The starting design is an antibody Fv modelled against a PilZ domain-containing protein from Rhodanobacteraceae. Its heavy chain (HC) rests against a target loop, and its light chain (LC) covers the neighbouring strands and loops. Every structure and binding effect described here is computed, not measured.

Target sequence: MTAKVIPLEQRRAPRKRAAASPLVTDTISARPLGHLCNLSASGVLLIAPGRPRSEAVFQVRLPLGESPAAAIELGLQEQWHQAANAGQVWVGYRIIAIAPQDAVTLVQWLQRA

Starting design: VH: QVQLQESGPGLVKPSETLSLTCTVSGFSRSKYEVHWVRQAPGKGLEWLGVIWLDEDTDYNTPFTSRLTISVDTSKNQFSLKLSSVTAADTAVYYCARSDEQALDHWGQGTLVTVSS VL: EIVLTQSPDFQSVTPKEKVTITCRASQSVLSGLHWYQQKPDQSPKLLIKHASTLHSGIPSRFSGSGSGTDFTLTINSLEAEDAATYYCQQEFSYTSTFGQGTKLEIK

This is the structural model for those sequences.
């Protein structure tokens, strides 16, 4: 590792749990993608009622509070999925796109207790 | 002001196709999906299906072989067709707008009676 | 499919009392549950979205709570105009379902 360039993906940003489990939706189709379990500056964990449709990349809306202004839009790329209880699926995503204003909102949300 | 209004024939004969129109105004169809829900007399609400923004659909399982939901963007109209109807399909039919999966605006409903 | 079971089916209540209606899902729906009010001969009206968020224009005497499988709609001080049938709806799965309804009457 120290003899090589350390890949940034080996350093995981801290995850914050979304206790409200808000619904995350695909902005192109309005379909639900899943409910938010946790997120970091670089990643999103959702739980879904089944495996998402076959697309690997999504543009999504992610509410971070009650206000519409608290919602952010993200580009997500599926990294992995794993069966959960009762036919549900954990799906791990990487954040691959975020507008500068939404990035500020995300950082502020992550910093709150 | 958001409005949805169902219209269509009030009486349909058994084995024929029930055809309804939902005319919408006061919101962008590019932002909100539309659902259809029905209610048999004296009974509860039954979800029928949804048309997504890309015009793909999802239907409640018992209806997948008989139900078609569509949209005509030039007329601000959504359509429901239910084929091979029986008396069990007698109900008030609603269209409703969804915002993040919650049905926040409903039409007034239209009663369809299936009878000989 | 996800079955929603409401309790009670029917309740006769006195004005100003607190009313509690429950909805139980056959499997977890997380926060993907909504509540509707339907008065006689009217269309349903959204009350609570995403388990606990009060919809715009709904009186503050209505509240929702719960997550996962057990959900509650509360009317803190019942008014005469609250006589109606109440439905829960899940939208966690790709196809939605409604509970069977709870009818409230005024004594």
């Amino acid at each position: 590792m120290t003899a090589k360039v350390i890949p940034l993906e080996q350093r995981r940003a801290p995850r914050k749990r979304a206790a409200a489990s808000p619904l995350v939706t695909d902005t192109i189709s309005a379909r639900p993608l899943g409910h938010l379990c946790n997120l970091s500056a670089s990643g999103v964990l959702l739980i879904a009622p089944g495996r998402p449709r076959s697309e690997a990349v999504f543009q999504v809306r992610l509410p971070l509070g009650e206000s519409p202004a608290a919602a952010i839009e993200l580009g997500l790329q599926e990294q992995w999925h794993q069966a959960a209880n009762a036919g549900q699926v954990w799906v791990g995503y990487r954040i691959i796109a975020i507008a500068p204003q939404d990035a500020v909102t995300l950082v502020q949300w992550l910093q709150r207790a | 002001q958001v409005q949805l209004q169902e219209s269509g024939p009030g009486l349909v004969k058994p084995s024929e196709t029930l055809s309804l129109t939902c005319t919408v105004s006061g919101f962008s169809r590019s932002k909100y999906e539309v659902h259809w829900v029905r209610q048999a007399p004296g009974k509860g609400l039954e979800w029928l299906g949804v048309i997504w923004l890309d015009e793909d659909t999802d239907y409640n399982t018992p209806f997948t072989s008989r139900l078609t939901i569509s949209v005509d963007t030039s007329k601000n109209q959504f359509s429901l067709k239910l084929s091979s109807v029986t008396a069990a399909d007698t109900a008030v039919y609603y269209c409703a707008r969804s915002d993040e999966q919650a049905l926040d605006h409903w039409g007034q409903g239209t009663l369809v009676t299936v009878s000989s | 499919e996800i079955v929603l079971t409401q309790s009670p089916d029917f309740q006769s209540v006195t004005p100003k009392e607190k009313v509690t209606i429950t909805c139980r899902a056959s499997q977890s729906v997380l926060s993907g549950l909504h509540w509707y009010q339907q008065k006689p001969d009217q269309s349903p009206k959204l009350l609570i979205k995403h388990a606990s968020t009060l919809h715009s224009g709904i009186p503050s005497r209505f509240s929702g709570s719960g997550s996962g499988t057990d959900f509650t709609l509360t009317i803190n001080s019942l008014e005469a105009e609250d006589a109606a049938t109440y439905y829960c709806q899940q939208e966690f799965s790709y196809t939605s379902t409604f509970g069977q309804g709870t009818k409230l009457e005024i004594k």

Numbering is sequential along each chain. HC Trp52 and Leu53 lie along the target loop from Ser29 to Pro32, while HC Asp54, Asp56, Asp58 and Glu100 form salt bridges to the target's Arg31, Arg53 and Arg61. LC Leu30, Phe92 and Tyr94 cover the surface around target His35 and Pro49. This design is the current lead until another surpasses it.

## Design 1: HC 58

Problem: What does methionine in place of HC Asp58 do?

Solution: Predicted affinity is about the same, so the current lead stays. The salt bridge to target Arg53 disappears and methionine finds no lasting contact, which suggests that this bridge contributes little.

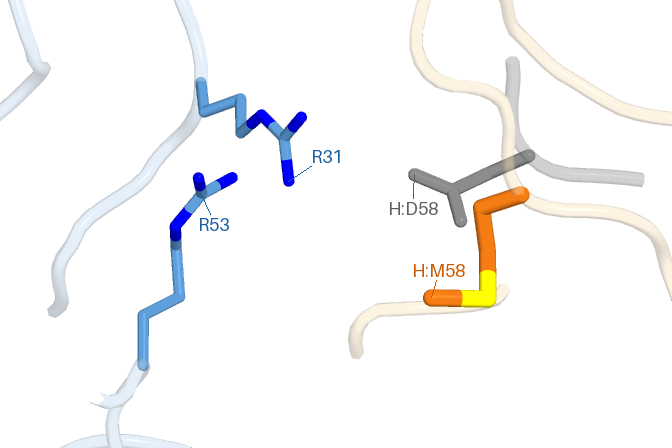
Methionine (orange) in place of HC Asp58 (gray), with target Arg31 and Arg53 (blue). The close-ups each come from a single predicted structure, whose polar contacts are dashed; the text goes by what most predictions agree on, which may be fewer bonds.

## Design 2: HC 54 and LC 32

Problem: How does a design fare with arginine in place of HC Asp54 and lysine in place of LC Gly32?

Solution: It is predicted to bind far worse, and no reliable pose emerges. The aspartate pairs with target Arg31, and the glycine grazes target His35. Charge repulsion and crowding are both plausible, but the two substitutions cannot be judged separately.

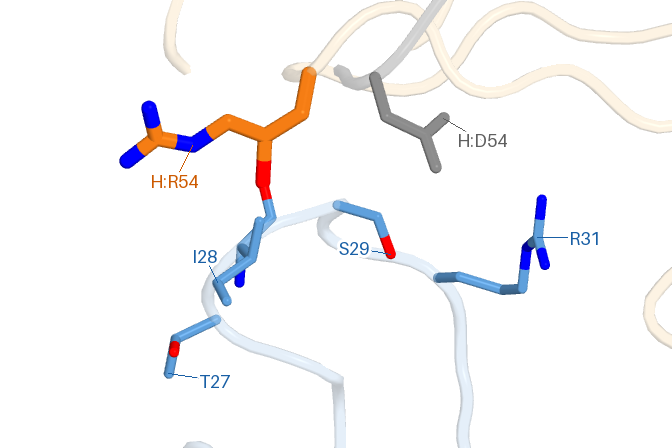
Arginine in place of HC Asp54, with target Ser29 and Arg31.

## Design 3: LC 93

Problem: What follows from methionine in place of LC Ser93?

Solution: Computed binding goes down sharply, leaving the binder's placement uncertain. Serine only brushes target Pro49, so there is little direct contact to lose; the longer side chain may simply lack room.

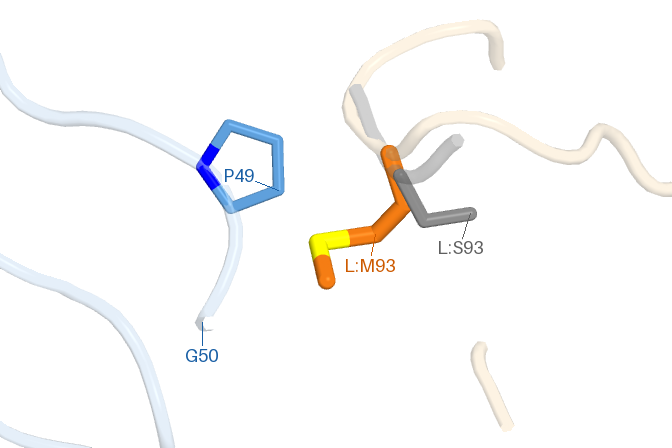
Methionine in place of LC Ser93, with target Pro49 and Gly50.

## Design 4: LC 31

Problem: How does leucine in place of LC Ser31 compare?

Solution: Predicted affinity is much lower, with no dependable model of the complex. Serine hydrogen-bonds to the backbone of target Ala20 and Ser21. Leucine's side chain cannot, and would probably leave those polar groups unsatisfied.

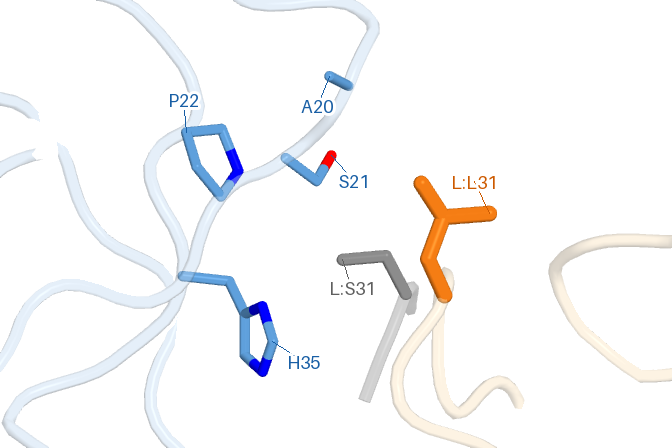
Leucine in place of LC Ser31, with target Ala20, Ser21 and His35.

## Design 5: HC 52

Problem: What happens with aspartate in place of HC Trp52?

Solution: The design is expected to be a far weaker binder, and its pose is unresolved. Tryptophan spreads across target Ala30, Arg31 and Pro32. A short acid, even near an arginine, seems unable to replace that broad ring.

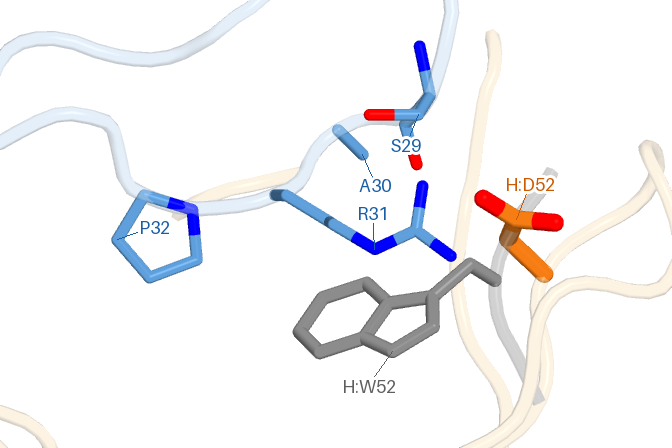
Aspartate in place of HC Trp52, overlaid on the current lead's pose, with target Ala30, Arg31 and Pro32.

## Design 6: HC 58 and LC 93

Problem: What about proline in place of HC Asp58, together with aspartate in place of LC Ser93?

Solution: The pair is predicted to impair binding severely, and the complex cannot be modelled with confidence. The lost bridge to target Arg53 is an unlikely cause, given Design 1. Proline may distort the backbone, or aspartate may fit poorly beside target Pro49.

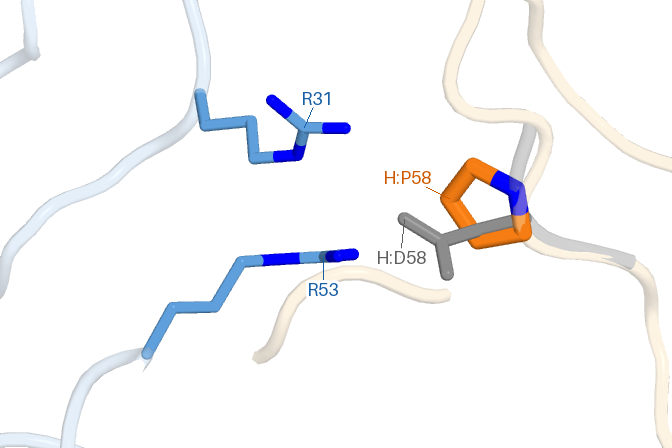
Proline in place of HC Asp58, overlaid on the current lead's pose, with target Arg31 and Arg53.

## Design 7: HC 52 and 53

Problem: What comes of tyrosine in place of HC Trp52 and glycine in place of HC Leu53?

Solution: Computed binding goes down steeply, and no trustworthy pose remains. The original pair covers target Ser29 through Pro32. Both substitutions remove packing surface, so either could be responsible.

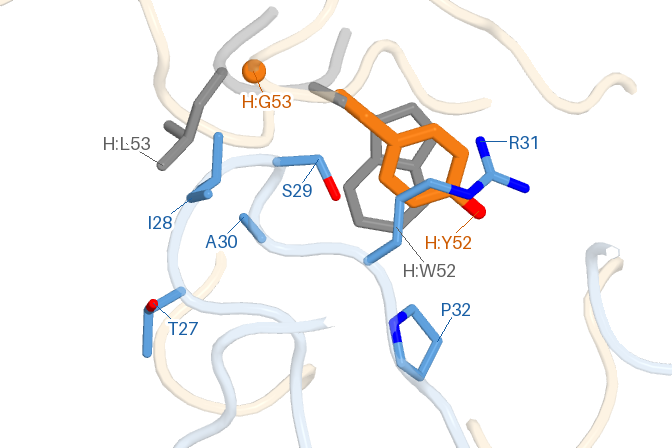
Tyrosine in place of HC Trp52 and glycine in place of HC Leu53, with target Thr27 through Pro32.

## Design 8: LC 91

Problem: What does glycine in place of LC Glu91 do?

Solution: Predicted affinity is much higher, and this design becomes the current lead. Neither residue holds a steady contact with the target, so the effect appears indirect. Elsewhere, LC Ser31 gains a hydrogen bond to target His35 and HC Glu33 settles against target Ala30, while HC Gln101 leaves target Leu23. Removing a charged side chain may let the surrounding loops seat differently.

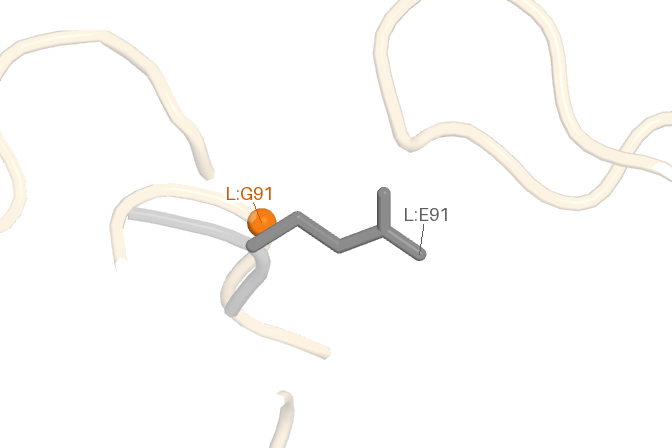
Glycine in place of LC Glu91, with no target residue near enough to draw.

## Design 9: LC 94

Problem: How does arginine in place of LC Tyr94 fare?

Solution: The design is predicted to bind much worse. Tyrosine lies against target Arg31, Pro32 and Pro49. Arginine keeps only the first contact and brings two positive charges together, probably adding repulsion to lost packing. Target Arg31 also trades a salt bridge with HC Asp58 for one with HC Asp54.

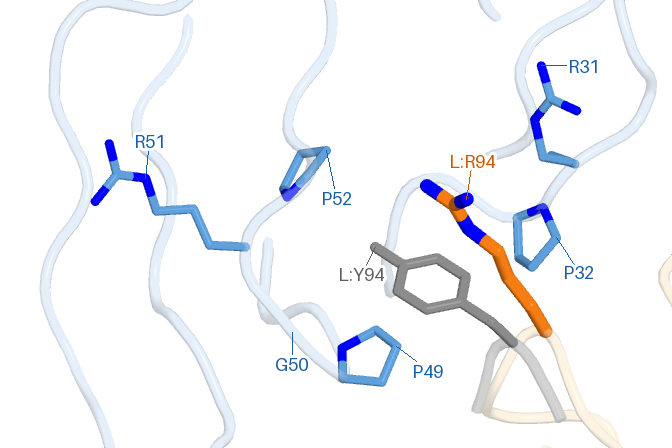
Arginine in place of LC Tyr94, with target Arg31, Pro32 and Pro49.

## Design 10: LC 93

Problem: What is the effect of valine in place of LC Ser93?

Solution: Predicted affinity is far lower, and the docking becomes uncertain. Serine lightly touches target Pro32 and Pro49. Together with the methionine and aspartate designs, this suggests a position with little tolerance for anything larger.

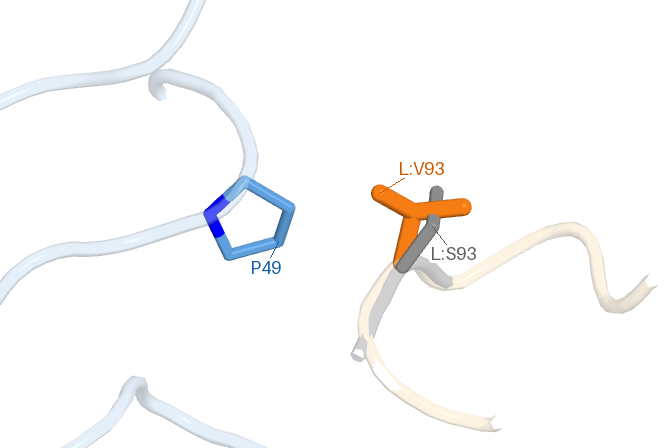
Valine in place of LC Ser93, with target Pro49.

## Design 11: HC 54

Problem: What happens with histidine in place of HC Asp54?

Solution: Computed binding goes down heavily, with no reliable structure to inspect. In the current lead, aspartate rests against target Ser29. Histidine, like arginine earlier, adds bulk and removes negative charge beside the loop bearing target Arg31; either change may matter.

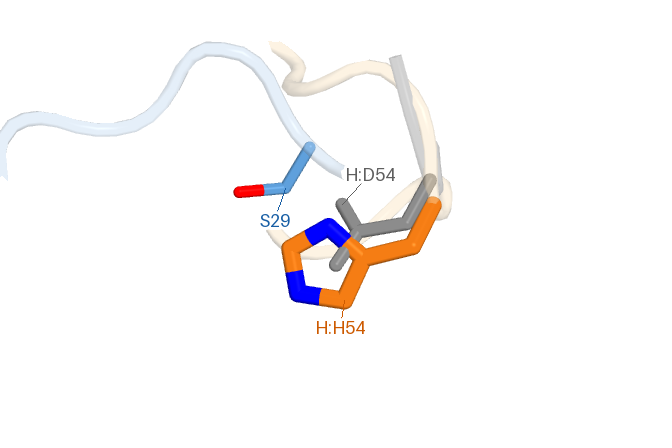
Histidine in place of HC Asp54, with target Ser29.

## Design 12: LC 31 and 32

Problem: What follows from glycine in place of LC Ser31 and valine in place of LC Gly32?

Solution: This is expected to be a much weaker binder, and its placement is in doubt. Glycine lacks the hydroxyl of a serine that hydrogen-bonds to target Ala20, Ser21 and His35, while valine may crowd that histidine. Their separate effects are unknown.

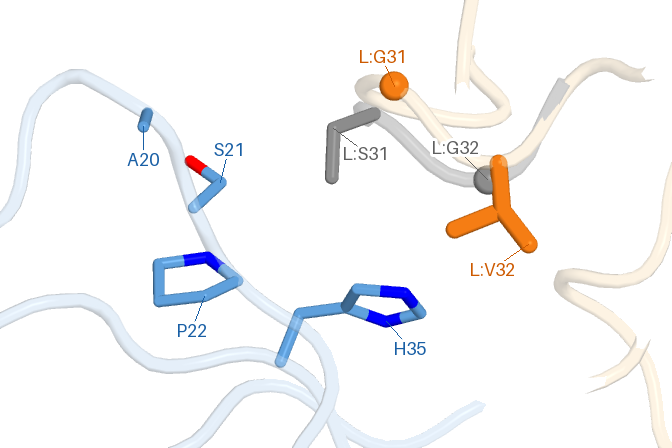
Glycine in place of LC Ser31 and valine in place of LC Gly32, with target Ala20, Ser21 and His35.

## Design 13: HC 53

Problem: What does glycine in place of HC Leu53 do alone?

Solution: It is predicted to impair binding greatly, and no clear pose results. Leucine packs against target Ile28, Ser29 and Ala30, and its backbone hydrogen-bonds to that of the serine. Glycine could keep this bond, but loses the side chain and may loosen the loop.

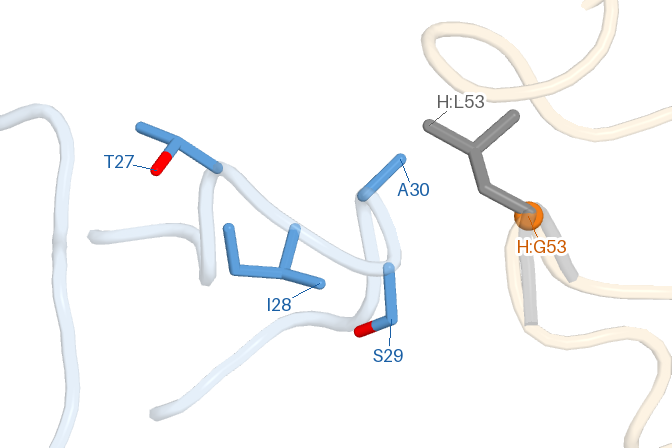
Glycine in place of HC Leu53, with target Ile28, Ser29 and Ala30.

## Design 14: HC 52

Problem: How does tyrosine in place of HC Trp52 fare by itself?

Solution: Predicted affinity is much lower. Tyrosine still meets target Arg31 and Pro32 but misses target Ala30, and LC Ser31 loses its hydrogen bond to target His35. The site seems to need the full breadth of tryptophan's double ring.

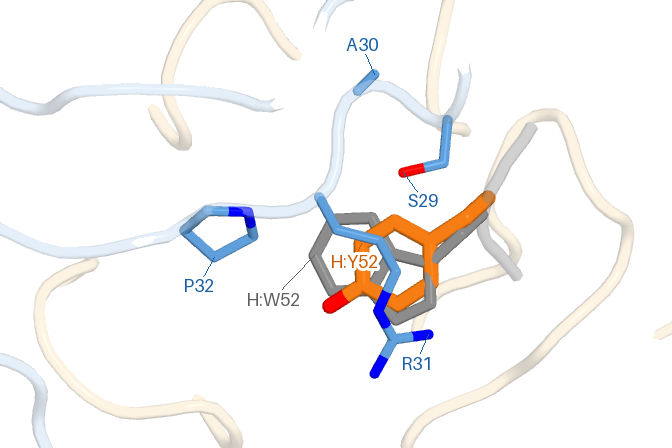
Tyrosine in place of HC Trp52, with target Ala30, Arg31 and Pro32.

## Design 15: LC 29

Problem: What comes of tyrosine in place of LC Val29?

Solution: The design is predicted to bind far worse, without a convincing pose. Valine scarcely reaches target His35, so direct contacts do not explain the drop. A large ring might reshape the loop that carries LC Leu30 and Ser31.

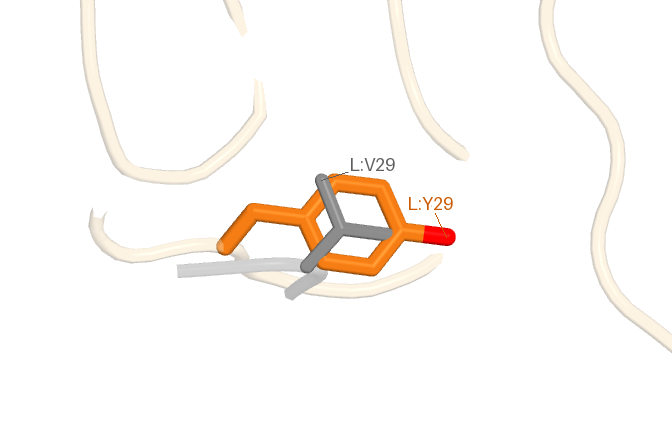
Tyrosine in place of LC Val29, overlaid on the current lead's pose, with no target residue near enough to draw.

## Design 16: HC 29 and LC 30

Problem: What about leucine in place of HC Arg29, together with isoleucine in place of LC Leu30?

Solution: Computed binding goes up, and both substitutions pass into the current lead. Neither residue at HC 29 steadily touches the target, and isoleucine keeps leucine's contacts with target His35 and Ile47. HC Asp54 leaves target Ser29 and takes over a salt bridge to target Arg31 from HC Asp58. These contacts do not reveal which substitution helps.

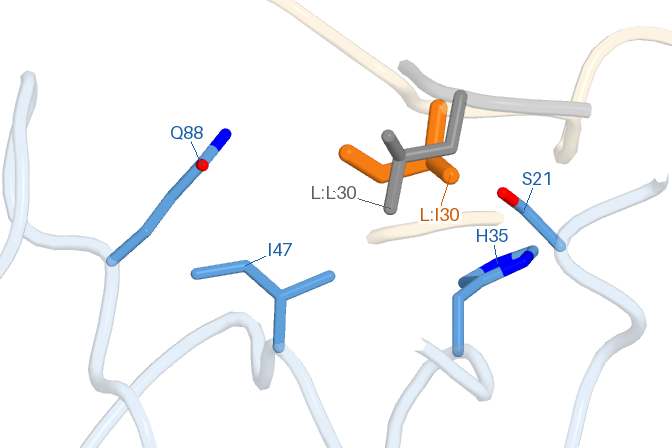
Isoleucine in place of LC Leu30, with target His35 and Ile47.

## Design 17: HC 33

Problem: What is the effect of serine in place of HC Glu33?

Solution: The design is predicted to bind better and becomes the current lead. Glutamate presses against target Ala30, which serine only skims, so added contact is not the explanation. Removing a charge beside a nonpolar residue may lower the cost of shedding water.

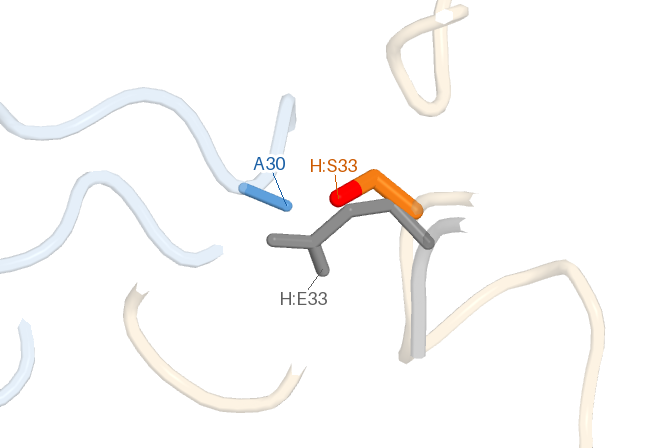
Serine in place of HC Glu33, with target Ala30.

## Design 18: HC 53

Problem: How does glutamate in place of HC Leu53 compare?

Solution: Computed binding goes down sharply. Glutamate keeps the packing and backbone hydrogen bond with target Ser29 but loses target Ile28 and Ala30, and HC Gln101 loses contact with target Leu23. Alongside the glycine result, this suggests that leucine's nonpolar surface is what counts.

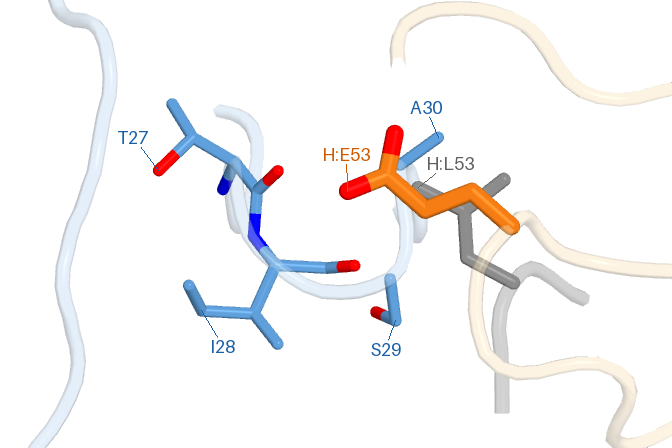
Glutamate in place of HC Leu53, with target Ile28, Ser29 and Ala30.

## What this target wants

Design 17 ranks highest and is expected to be a far stronger binder than the start. It carries leucine in place of HC Arg29, serine in place of HC Glu33, isoleucine in place of LC Leu30 and glycine in place of LC Glu91.

Final design: VH: QVQLQESGPGLVKPSETLSLTCTVSGFSLSKYSVHWVRQAPGKGLEWLGVIWLDEDTDYNTPFTSRLTISVDTSKNQFSLKLSSVTAADTAVYYCARSDEQALDHWGQGTLVTVSS VL: EIVLTQSPDFQSVTPKEKVTITCRASQSVISGLHWYQQKPDQSPKLLIKHASTLHSGIPSRFSGSGSGTDFTLTINSLEAEDAATYYCQQGFSYTSTFGQGTKLEIK

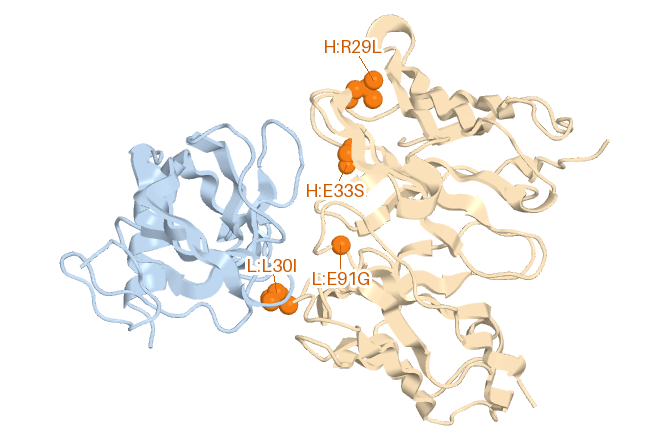
The whole final complex, with the target pale blue, the binder pale orange and side chains that differ from the start as orange spheres.

The predictions favor broad nonpolar cover over the target loop from Ile28 to Pro32, supplied by tryptophan at HC 52, leucine at HC 53 and tyrosine at LC 94. In the confidently modelled final complex, LC Ile30 and Phe92 extend this packing over target His35, Ile47 and Pro49, while the small, polar LC Ser31 hydrogen-bonds to target Ser21 and His35.

Acidic side chains appear to suit the target's arginines: HC Asp54 and Asp56 pair with target Arg31, and HC Glu100 with target Arg61, although the acid at HC 58 seems dispensable in the starting design. At LC 91 and HC 33, where glutamate forms no salt bridge to the target, the predictions prefer small, neutral residues. They disfavor positive charge near target Arg31, smaller or charged side chains at HC 52 and 53, and added bulk at LC 29, 31, 93 and possibly 32.